A Nanobody Against a GyrI-like Domain

The nanobody covered a surface of helix, strand and loop on a GyrI-like small molecule binding domain-containing protein from Treponema. Binding was assessed throughout from computed structures of the complex, so neither the structures nor the outcomes were measured.

Target sequence: MAGYDCTDKQKAETFGLSVMHIPEAEYAVVQLKGPVPDCIHQGWKYVMDTFFPEQGYRHAGTPDFEVYKEGDMYDKNYNMELWVPIIKE

Starting nanobody: QVQLVESGGGLVQAGGSLRLSCAASGSILSFYYVGWYRQAPGKERELVAAIRIATGMTYYADSVKGRFTISRDNAKNTVYLQMNSLKPEDTAVYYCAAFERFSGSMYWGQGTQVTVSS

Residues were numbered sequentially along each chain, without an antibody numbering scheme. The target's helices contributed Pro37, Ile40, His41, Trp44 and Met48, its strands His59 and Glu66, and its loops Val36, Gly61, Asp64, Tyr68, Met73 and Tyr74. All substitutions were in the binder, and each variant was made from and compared with the current lead, initially the starting nanobody.

1. Tyr32Arg and Tyr33Val in CDR1 accompanied Ala50Pro in CDR2. Tyr32 had packed against target Ile40, Trp44 and Glu66, hydrogen-bonding to the last. Tyr33 had met target Pro37 and Ile40 and bonded to Tyr68, while Ala50 also touched that proline. The predicted effect on binding was a large reduction. No reliable pose emerged, perhaps because both rings were lost or because proline strained the backbone.

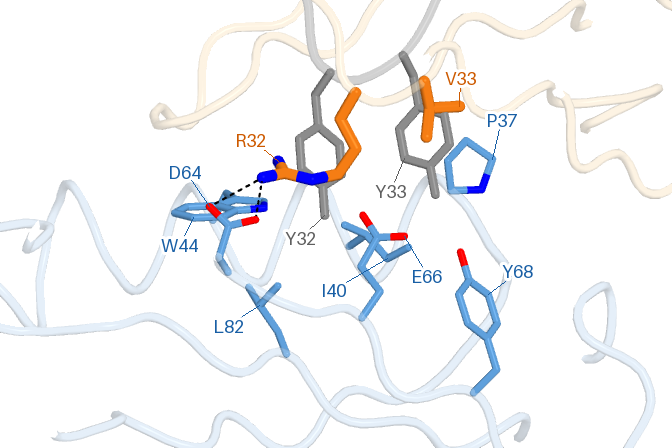
Tyr32Arg and Tyr33Val near target Pro37, Ile40, Trp44 and Glu66, with old side chains gray, new ones orange and target residues blue. Each close-up shows one of several predicted models, with close polar atoms joined by dashes; some don't hold up in repeat predictions, and the text doesn't count them.

2. Gly56Asp and Ser105Arg replaced residues without steady target contacts, and Met106Trp replaced a CDR3 residue lying against target His41. The variant was predicted to lose affinity. Its position on the target was uncertain, leaving the cause unresolved.

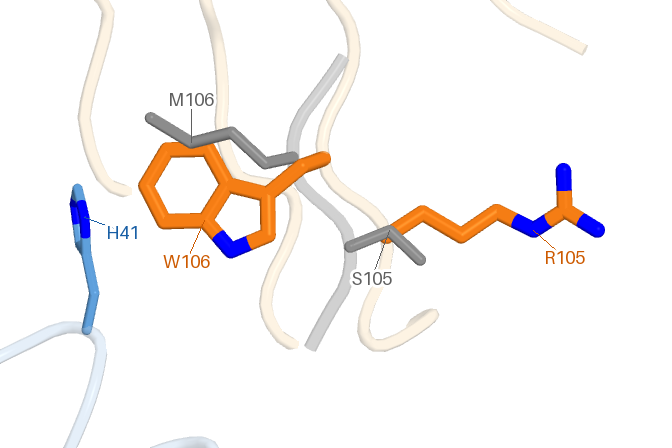
Met106Trp and Ser105Arg with target His41, the variant laid onto the earlier design's pose.

3. The binder was altered by Tyr32Asp alone, removing the ring that met target Ile40, Trp44 and Glu66. Its modelled grip was thereby tightened, and this variant became the current lead. Asp32 made no steady contact, but binder Tyr33 switched its hydrogen bond from target Tyr68 to Glu66, and binder Tyr59 gained packing on target Pro37. The benefit probably came from this rearrangement of neighbors.

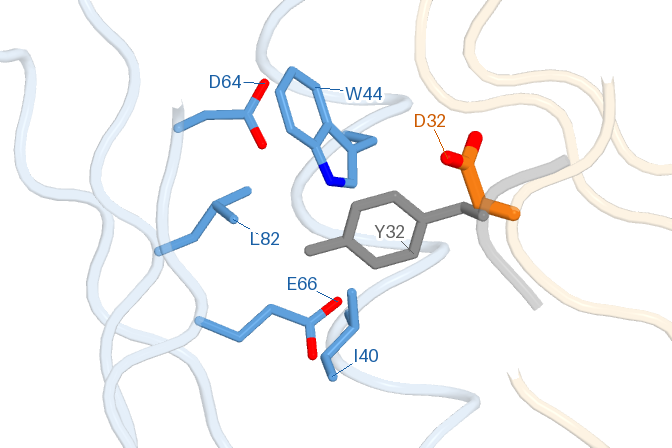
Tyr32Asp beside target Ile40, Trp44, Asp64 and Glu66.

4. Gly56Asp was combined with Phe102Tyr and Gly104Leu in CDR3. Gly56 had no regular partner, Phe102 rested on target Met48 and His59, and Gly104 grazed target Trp44, Lys45 and Met48. The computed effect was a large reduction in binding, with no dependable pose. Leucine may have crowded the helix or restricted a loop that needed glycine's flexibility.

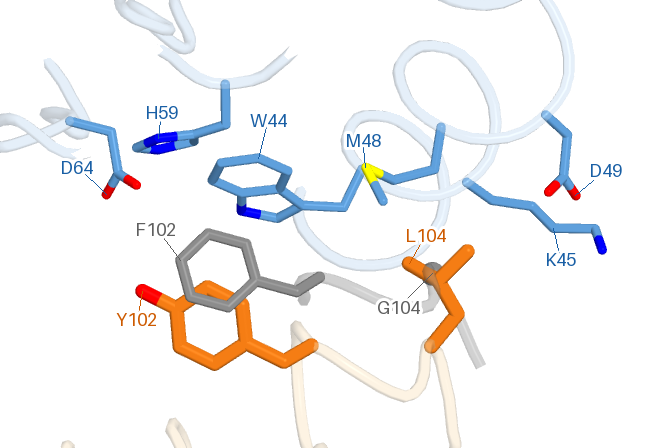
Gly104Leu and Phe102Tyr near target Trp44, Lys45, Met48 and His59.

5. Tyr33Phe, Arg52His and Phe99Tyr were made together. Tyr33 had packed on target Pro37, Ile40 and His41 and bonded to Glu66. Arg52 formed a salt bridge with the same glutamate, and Phe99 lay against target His41 and Trp44. The variant was expected to lose much affinity and could not be placed confidently. Removing both the hydroxyl and the positive charge plausibly left target Glu66 without partners.

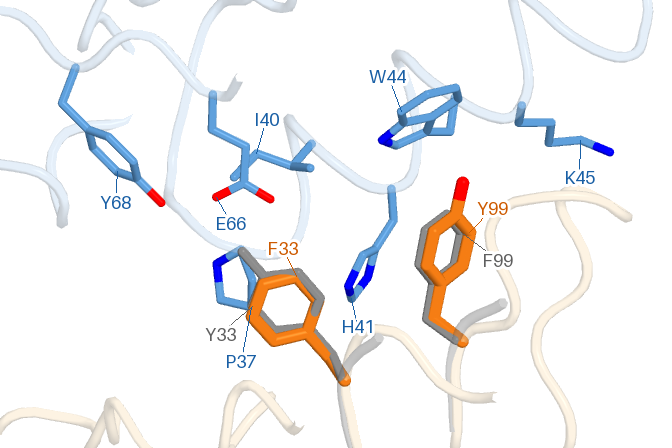
Tyr33Phe and Phe99Tyr near target His41, Trp44 and Glu66, the variant laid onto the earlier design's pose.

6. CDR3 was altered by Phe99Val, Phe102Leu and Ser103His. Phe99 had covered target His41 and Trp44, Phe102 had met target Met48 and His59, and Ser103 had brushed target Met48 and Asp49. The predicted grip was greatly loosened, and no clear binding mode remained. Smaller aliphatic side chains may have been unable to replace the broad faces of the rings.

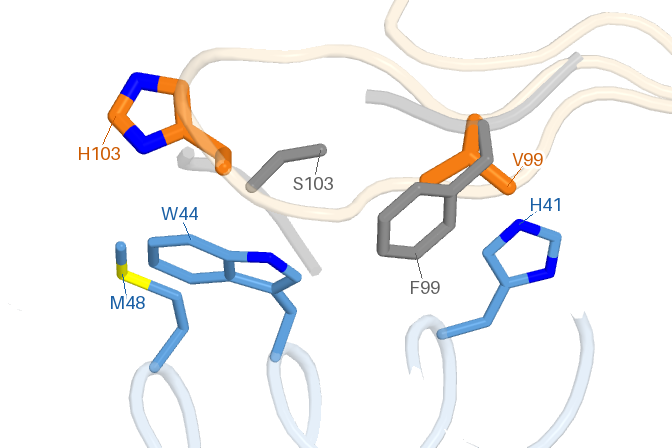
Phe99Val and Ser103His near target His41, Trp44 and Met48, the variant laid onto the earlier design's pose.

7. Arg101Lys, Phe102Trp and Gly104Val also changed CDR3. Arg101 had packed on target Trp44 and formed a salt bridge with Asp64, Phe102 lay on target Met48 and His59, and Gly104 skimmed the helix. The modelled effect was a large reduction in binding, without a trustworthy pose. Since lysine preserved the charge, added bulk at 102 or 104 was a possible cause.

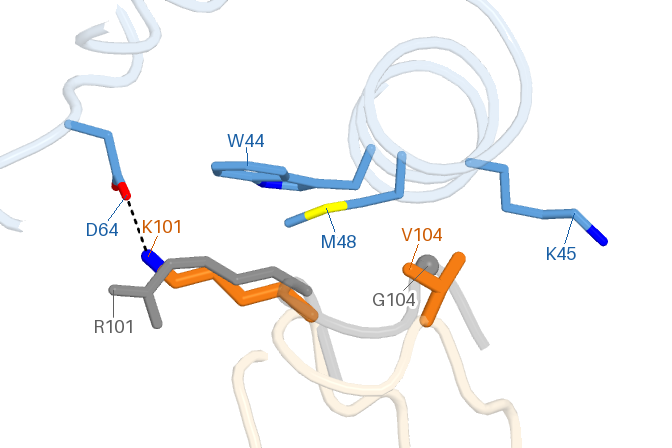
Arg101Lys and Gly104Val near target Trp44, Lys45, Met48 and Asp64.

8. Tyr59Phe, Phe99Tyr and Phe102Trp exchanged one aromatic residue for another at each site. Tyr59 had touched target Val36, Pro37 and Tyr74, Phe99 target His41 and Trp44, and Phe102 target Met48 and His59. The variant was predicted to lose much affinity and had no convincing pose. Aromatic character alone was apparently insufficient.

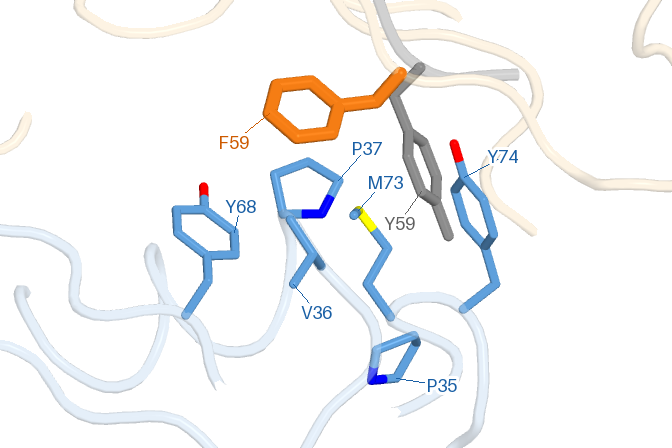
Tyr59Phe among target Val36, Pro37, Tyr68, Met73 and Tyr74.

9. The binder was altered by Phe31Leu, Tyr33Glu and Ser103Arg. Phe31 lacked a steady contact, Tyr33 met target Pro37, Ile40, His41 and Glu66, and Ser103 grazed target Met48 and Asp49. The computed grip was tightened, and all these substitutions passed into the new lead.

Glu33 packed on target Pro37 and hydrogen-bonded to His41, while Leu31 made no steady contact and Arg103 remained peripheral. Binder Phe102 gained target Trp44, although binder Tyr37 lost a bond to target Asp38 and binder Tyr59 left target Pro37. A carboxylate is a good acceptor for a histidine NH, which may have helped, but Glu33 was not tested alone.

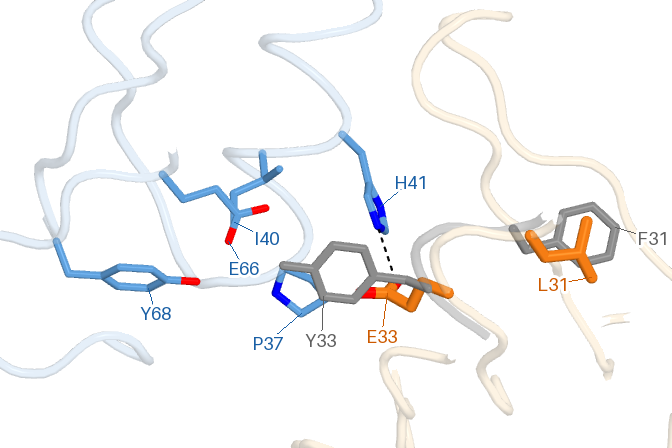
Tyr33Glu and Phe31Leu with target Pro37, Ile40, His41 and Glu66.

10. Asp32Tyr was combined with Arg101Ser and Met106Trp. Asp32 had no steady partner, Arg101 met target Trp44 and paired with Asp64, and Met106 touched target His41. The predicted effect on binding was an improvement, and this variant became the current lead.

Tyr32 packed on target Ile40, Trp44, Asp64 and Glu66, bonding to the last. Ser101 touched target Trp44 and hydrogen-bonded to Asp64, while Trp106 lay against target His41. Binder Arg52 now bridged both target acids, possibly because serine freed space. Binder Glu33 shifted its packing from target Pro37 to His41, binder Phe99 left that histidine, and binder Phe102 left target Trp44. Tyr32 had earlier been dispensable and Trp106 had appeared in a weaker variant, so their value probably depended on their surroundings.

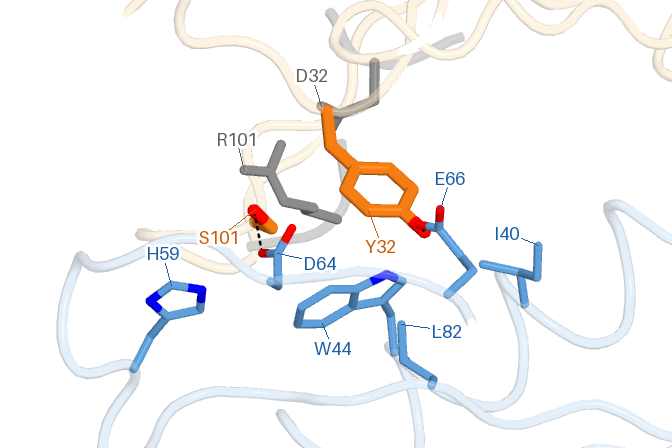
Arg101Ser and Asp32Tyr near target Ile40, Trp44, Asp64 and Glu66.

11. Tyr32Met, Glu33Ser and Phe102His replaced, respectively, the ring spanning target Ile40, Trp44 and both acids, the partner of target His41, and the ring now on target His59 and Gly61. The variant was expected to lose much affinity, and its pose was uncertain. Methionine could not reproduce the hydroxyl's bond, and serine may have been too short to reach target His41.

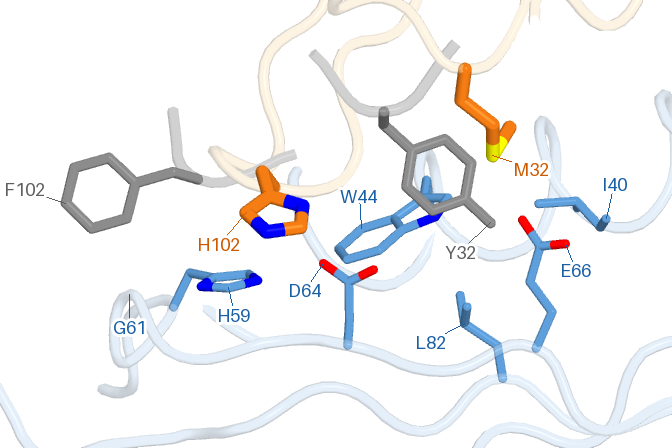
Tyr32Met and Phe102His near target Trp44, His59, Gly61 and Glu66.

12. The binder was altered by Tyr32Asp, Arg52Val and Phe99Leu. Tyr32 and Arg52 had both engaged target Asp64 and Glu66, while Phe99 rested on target Trp44. The modelled grip was greatly loosened, with no reliable pose. Asp32 had helped earlier, but without Arg52 it may have faced uncompensated negative charge.

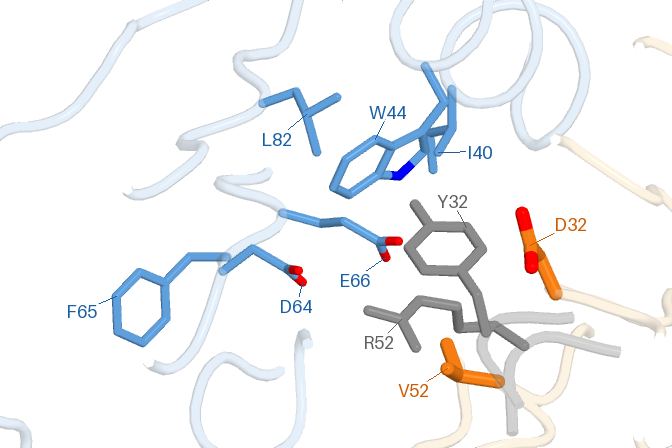
Tyr32Asp and Arg52Val near target Trp44, Asp64 and Glu66.

13. Tyr32Leu, Phe99Leu and Phe102Met removed the rings of Tyr32 and Phe99 from target Trp44 and that of Phe102 from target His59 and Gly61. The computed effect was a large reduction in binding, and no placement was dependable. The replacements were all hydrophobic, suggesting that ring shape or the tyrosine hydroxyl also mattered.

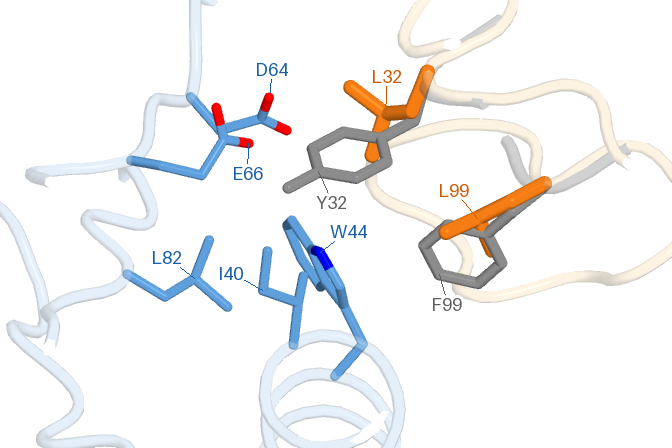
Tyr32Leu and Phe99Leu near target Ile40, Trp44 and Glu66, the variant laid onto the earlier design's pose.

14. Glu33Tyr and Trp106Met restored starting residues at sites touching target His41, while Gly104Leu enlarged a residue grazing target Met48. The variant was predicted to lose much affinity and found no clear pose. Tyr33 and Met106 had served in earlier leads, casting suspicion on Leu104 without isolating it.

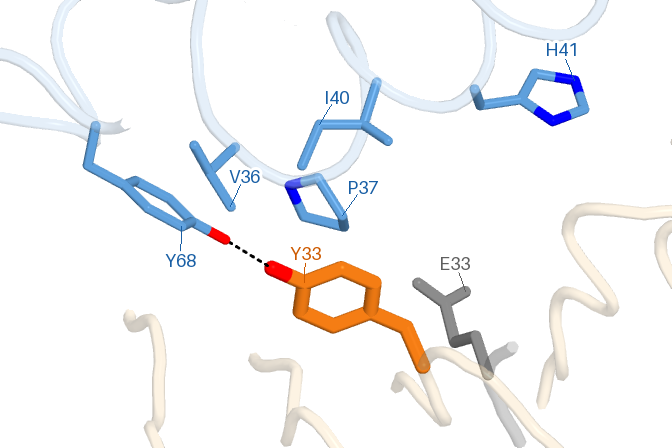
Glu33Tyr near target Pro37, Ile40, His41 and Tyr68.

15. The binder was altered by Arg52Lys, Ser101Ala and Gly104Asp. Arg52 had bridged target Asp64 and Glu66, Ser101 had touched target Trp44 and bonded to Asp64, and Gly104 had brushed target Met48. The predicted grip was greatly loosened.

Lys52 paired only with target Glu66, and Ala101 kept target Trp44 but lost the hydrogen bond. Asp104 packed on target Lys45 and Met48, close to the like-charged Asp49. Binder Phe99 regained target His41, but binder Tyr32 left target Asp64 and binder Phe102 left target Gly61. The loss of partners for Asp64, together with charge repulsion, offered a likely explanation.

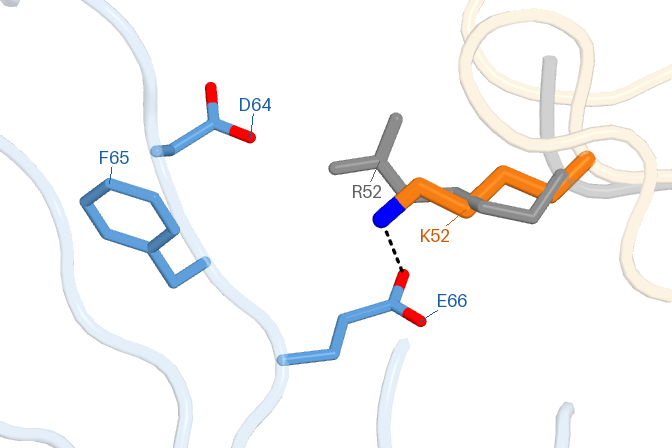
Arg52Lys beside target Asp64, Phe65 and Glu66.

16. Tyr32His and Glu33Ser replaced the hydrogen-bond partners of target Glu66 and His41. Tyr59Trp replaced a ring that lay on target Val36, Pro37 and Met73 and bonded to Tyr68. The modelled effect was a large reduction in binding, without a credible pose. These changes may have disrupted polar contacts across the site.

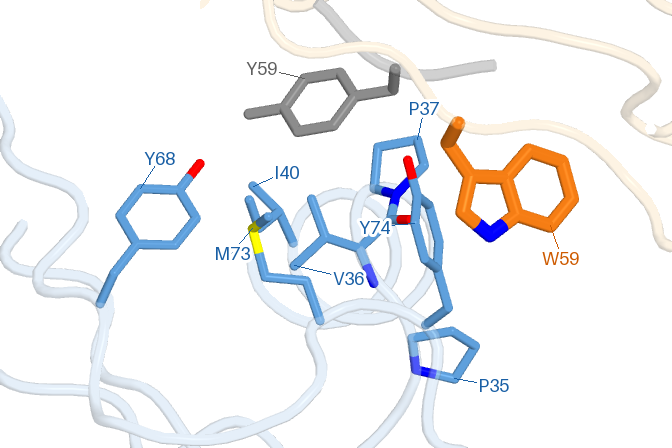
Tyr59Trp among target Val36, Pro37, Tyr68 and Met73.

17. Leu31Phe, Ala54Ser and Ser105Asp changed residues with no steady target contact. The variant was expected to keep roughly the affinity of the current lead, which was retained. The new residues made no regular contacts either, consistent with positions outside the interface.

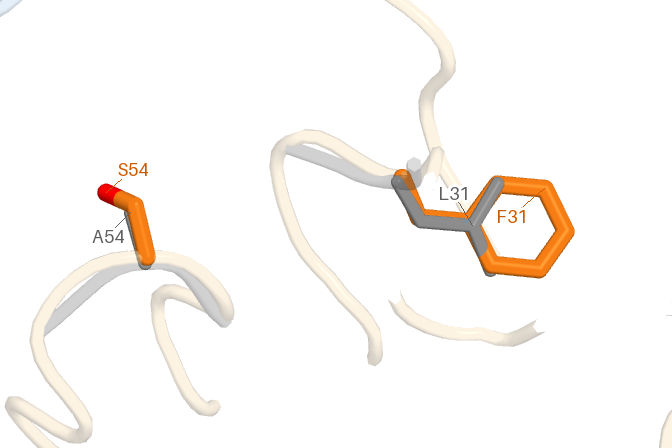
Ala54Ser and Leu31Phe, with no target residue close enough to be drawn.

18. The binder was altered by Tyr32Ser, Arg52Lys and Phe99His. Tyr32 and Phe99 had packed on target Trp44, and Tyr32 and Arg52 had engaged target Asp64 and Glu66. The computed grip was greatly loosened, leaving the pose uncertain. Reduced cover of the tryptophan and lysine's narrower bonding capacity may both have contributed.

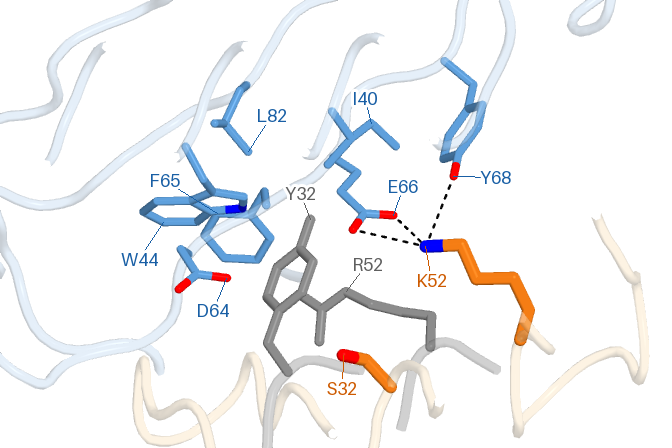
Arg52Lys and Tyr32Ser near target Ile40, Trp44, Asp64 and Glu66.

Variant 10 was the best design overall, with a confidently modelled interface and far better predicted binding than the starting nanobody. It carried Phe31Leu, Tyr33Glu, Arg101Ser, Ser103Arg and Met106Trp, with position 32 returned to tyrosine.

Final nanobody: QVQLVESGGGLVQAGGSLRLSCAASGSILSLYEVGWYRQAPGKERELVAAIRIATGMTYYADSVKGRFTISRDNAKNTVYLQMNSLKPEDTAVYYCAAFESFRGSWYWGQGTQVTVSS

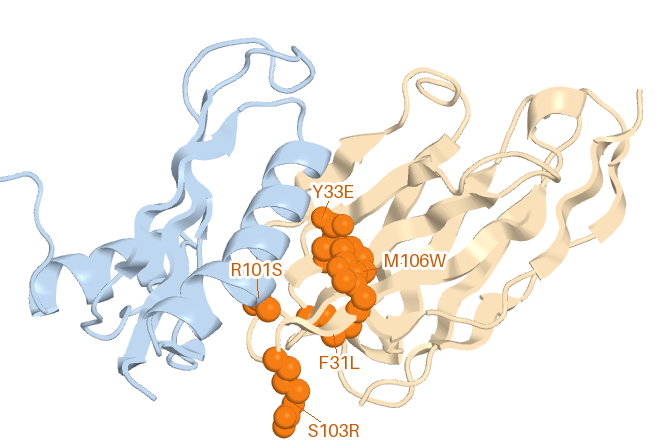
The whole final complex, with the target pale blue, the binder pale orange and side chains that differ from the start as orange spheres.

The predictions favored a binder that covered the target's helical face with rings and supplied polar partners for its acids. Binder Tyr32 and Phe99 covered target Trp44, binder Glu33 and Trp106 gave target His41 a hydrogen bond and packing, and binder Phe102 lay on target His59 and Gly61. Target Asp64 and Glu66 were best served by arginine at binder position 52, supported by the hydroxyls of binder Ser101 and Tyr32. Binder Tyr59, Met57 and Leu47 packed around target Val36, Pro37, Tyr68 and Met73, while binder Tyr60 and Lys65 met target Tyr74.

The predictions disfavored replacing binder Arg52, Tyr59, Phe99 or Phe102, even conservatively, and enlarging binder Gly104, including with an acid near target Asp49. Those changes always came in combinations, so their individual costs remained uncertain. Binder positions 31, 54 and 105 appeared tolerant, whereas the favored residue at 32 seemed to depend on its neighbors.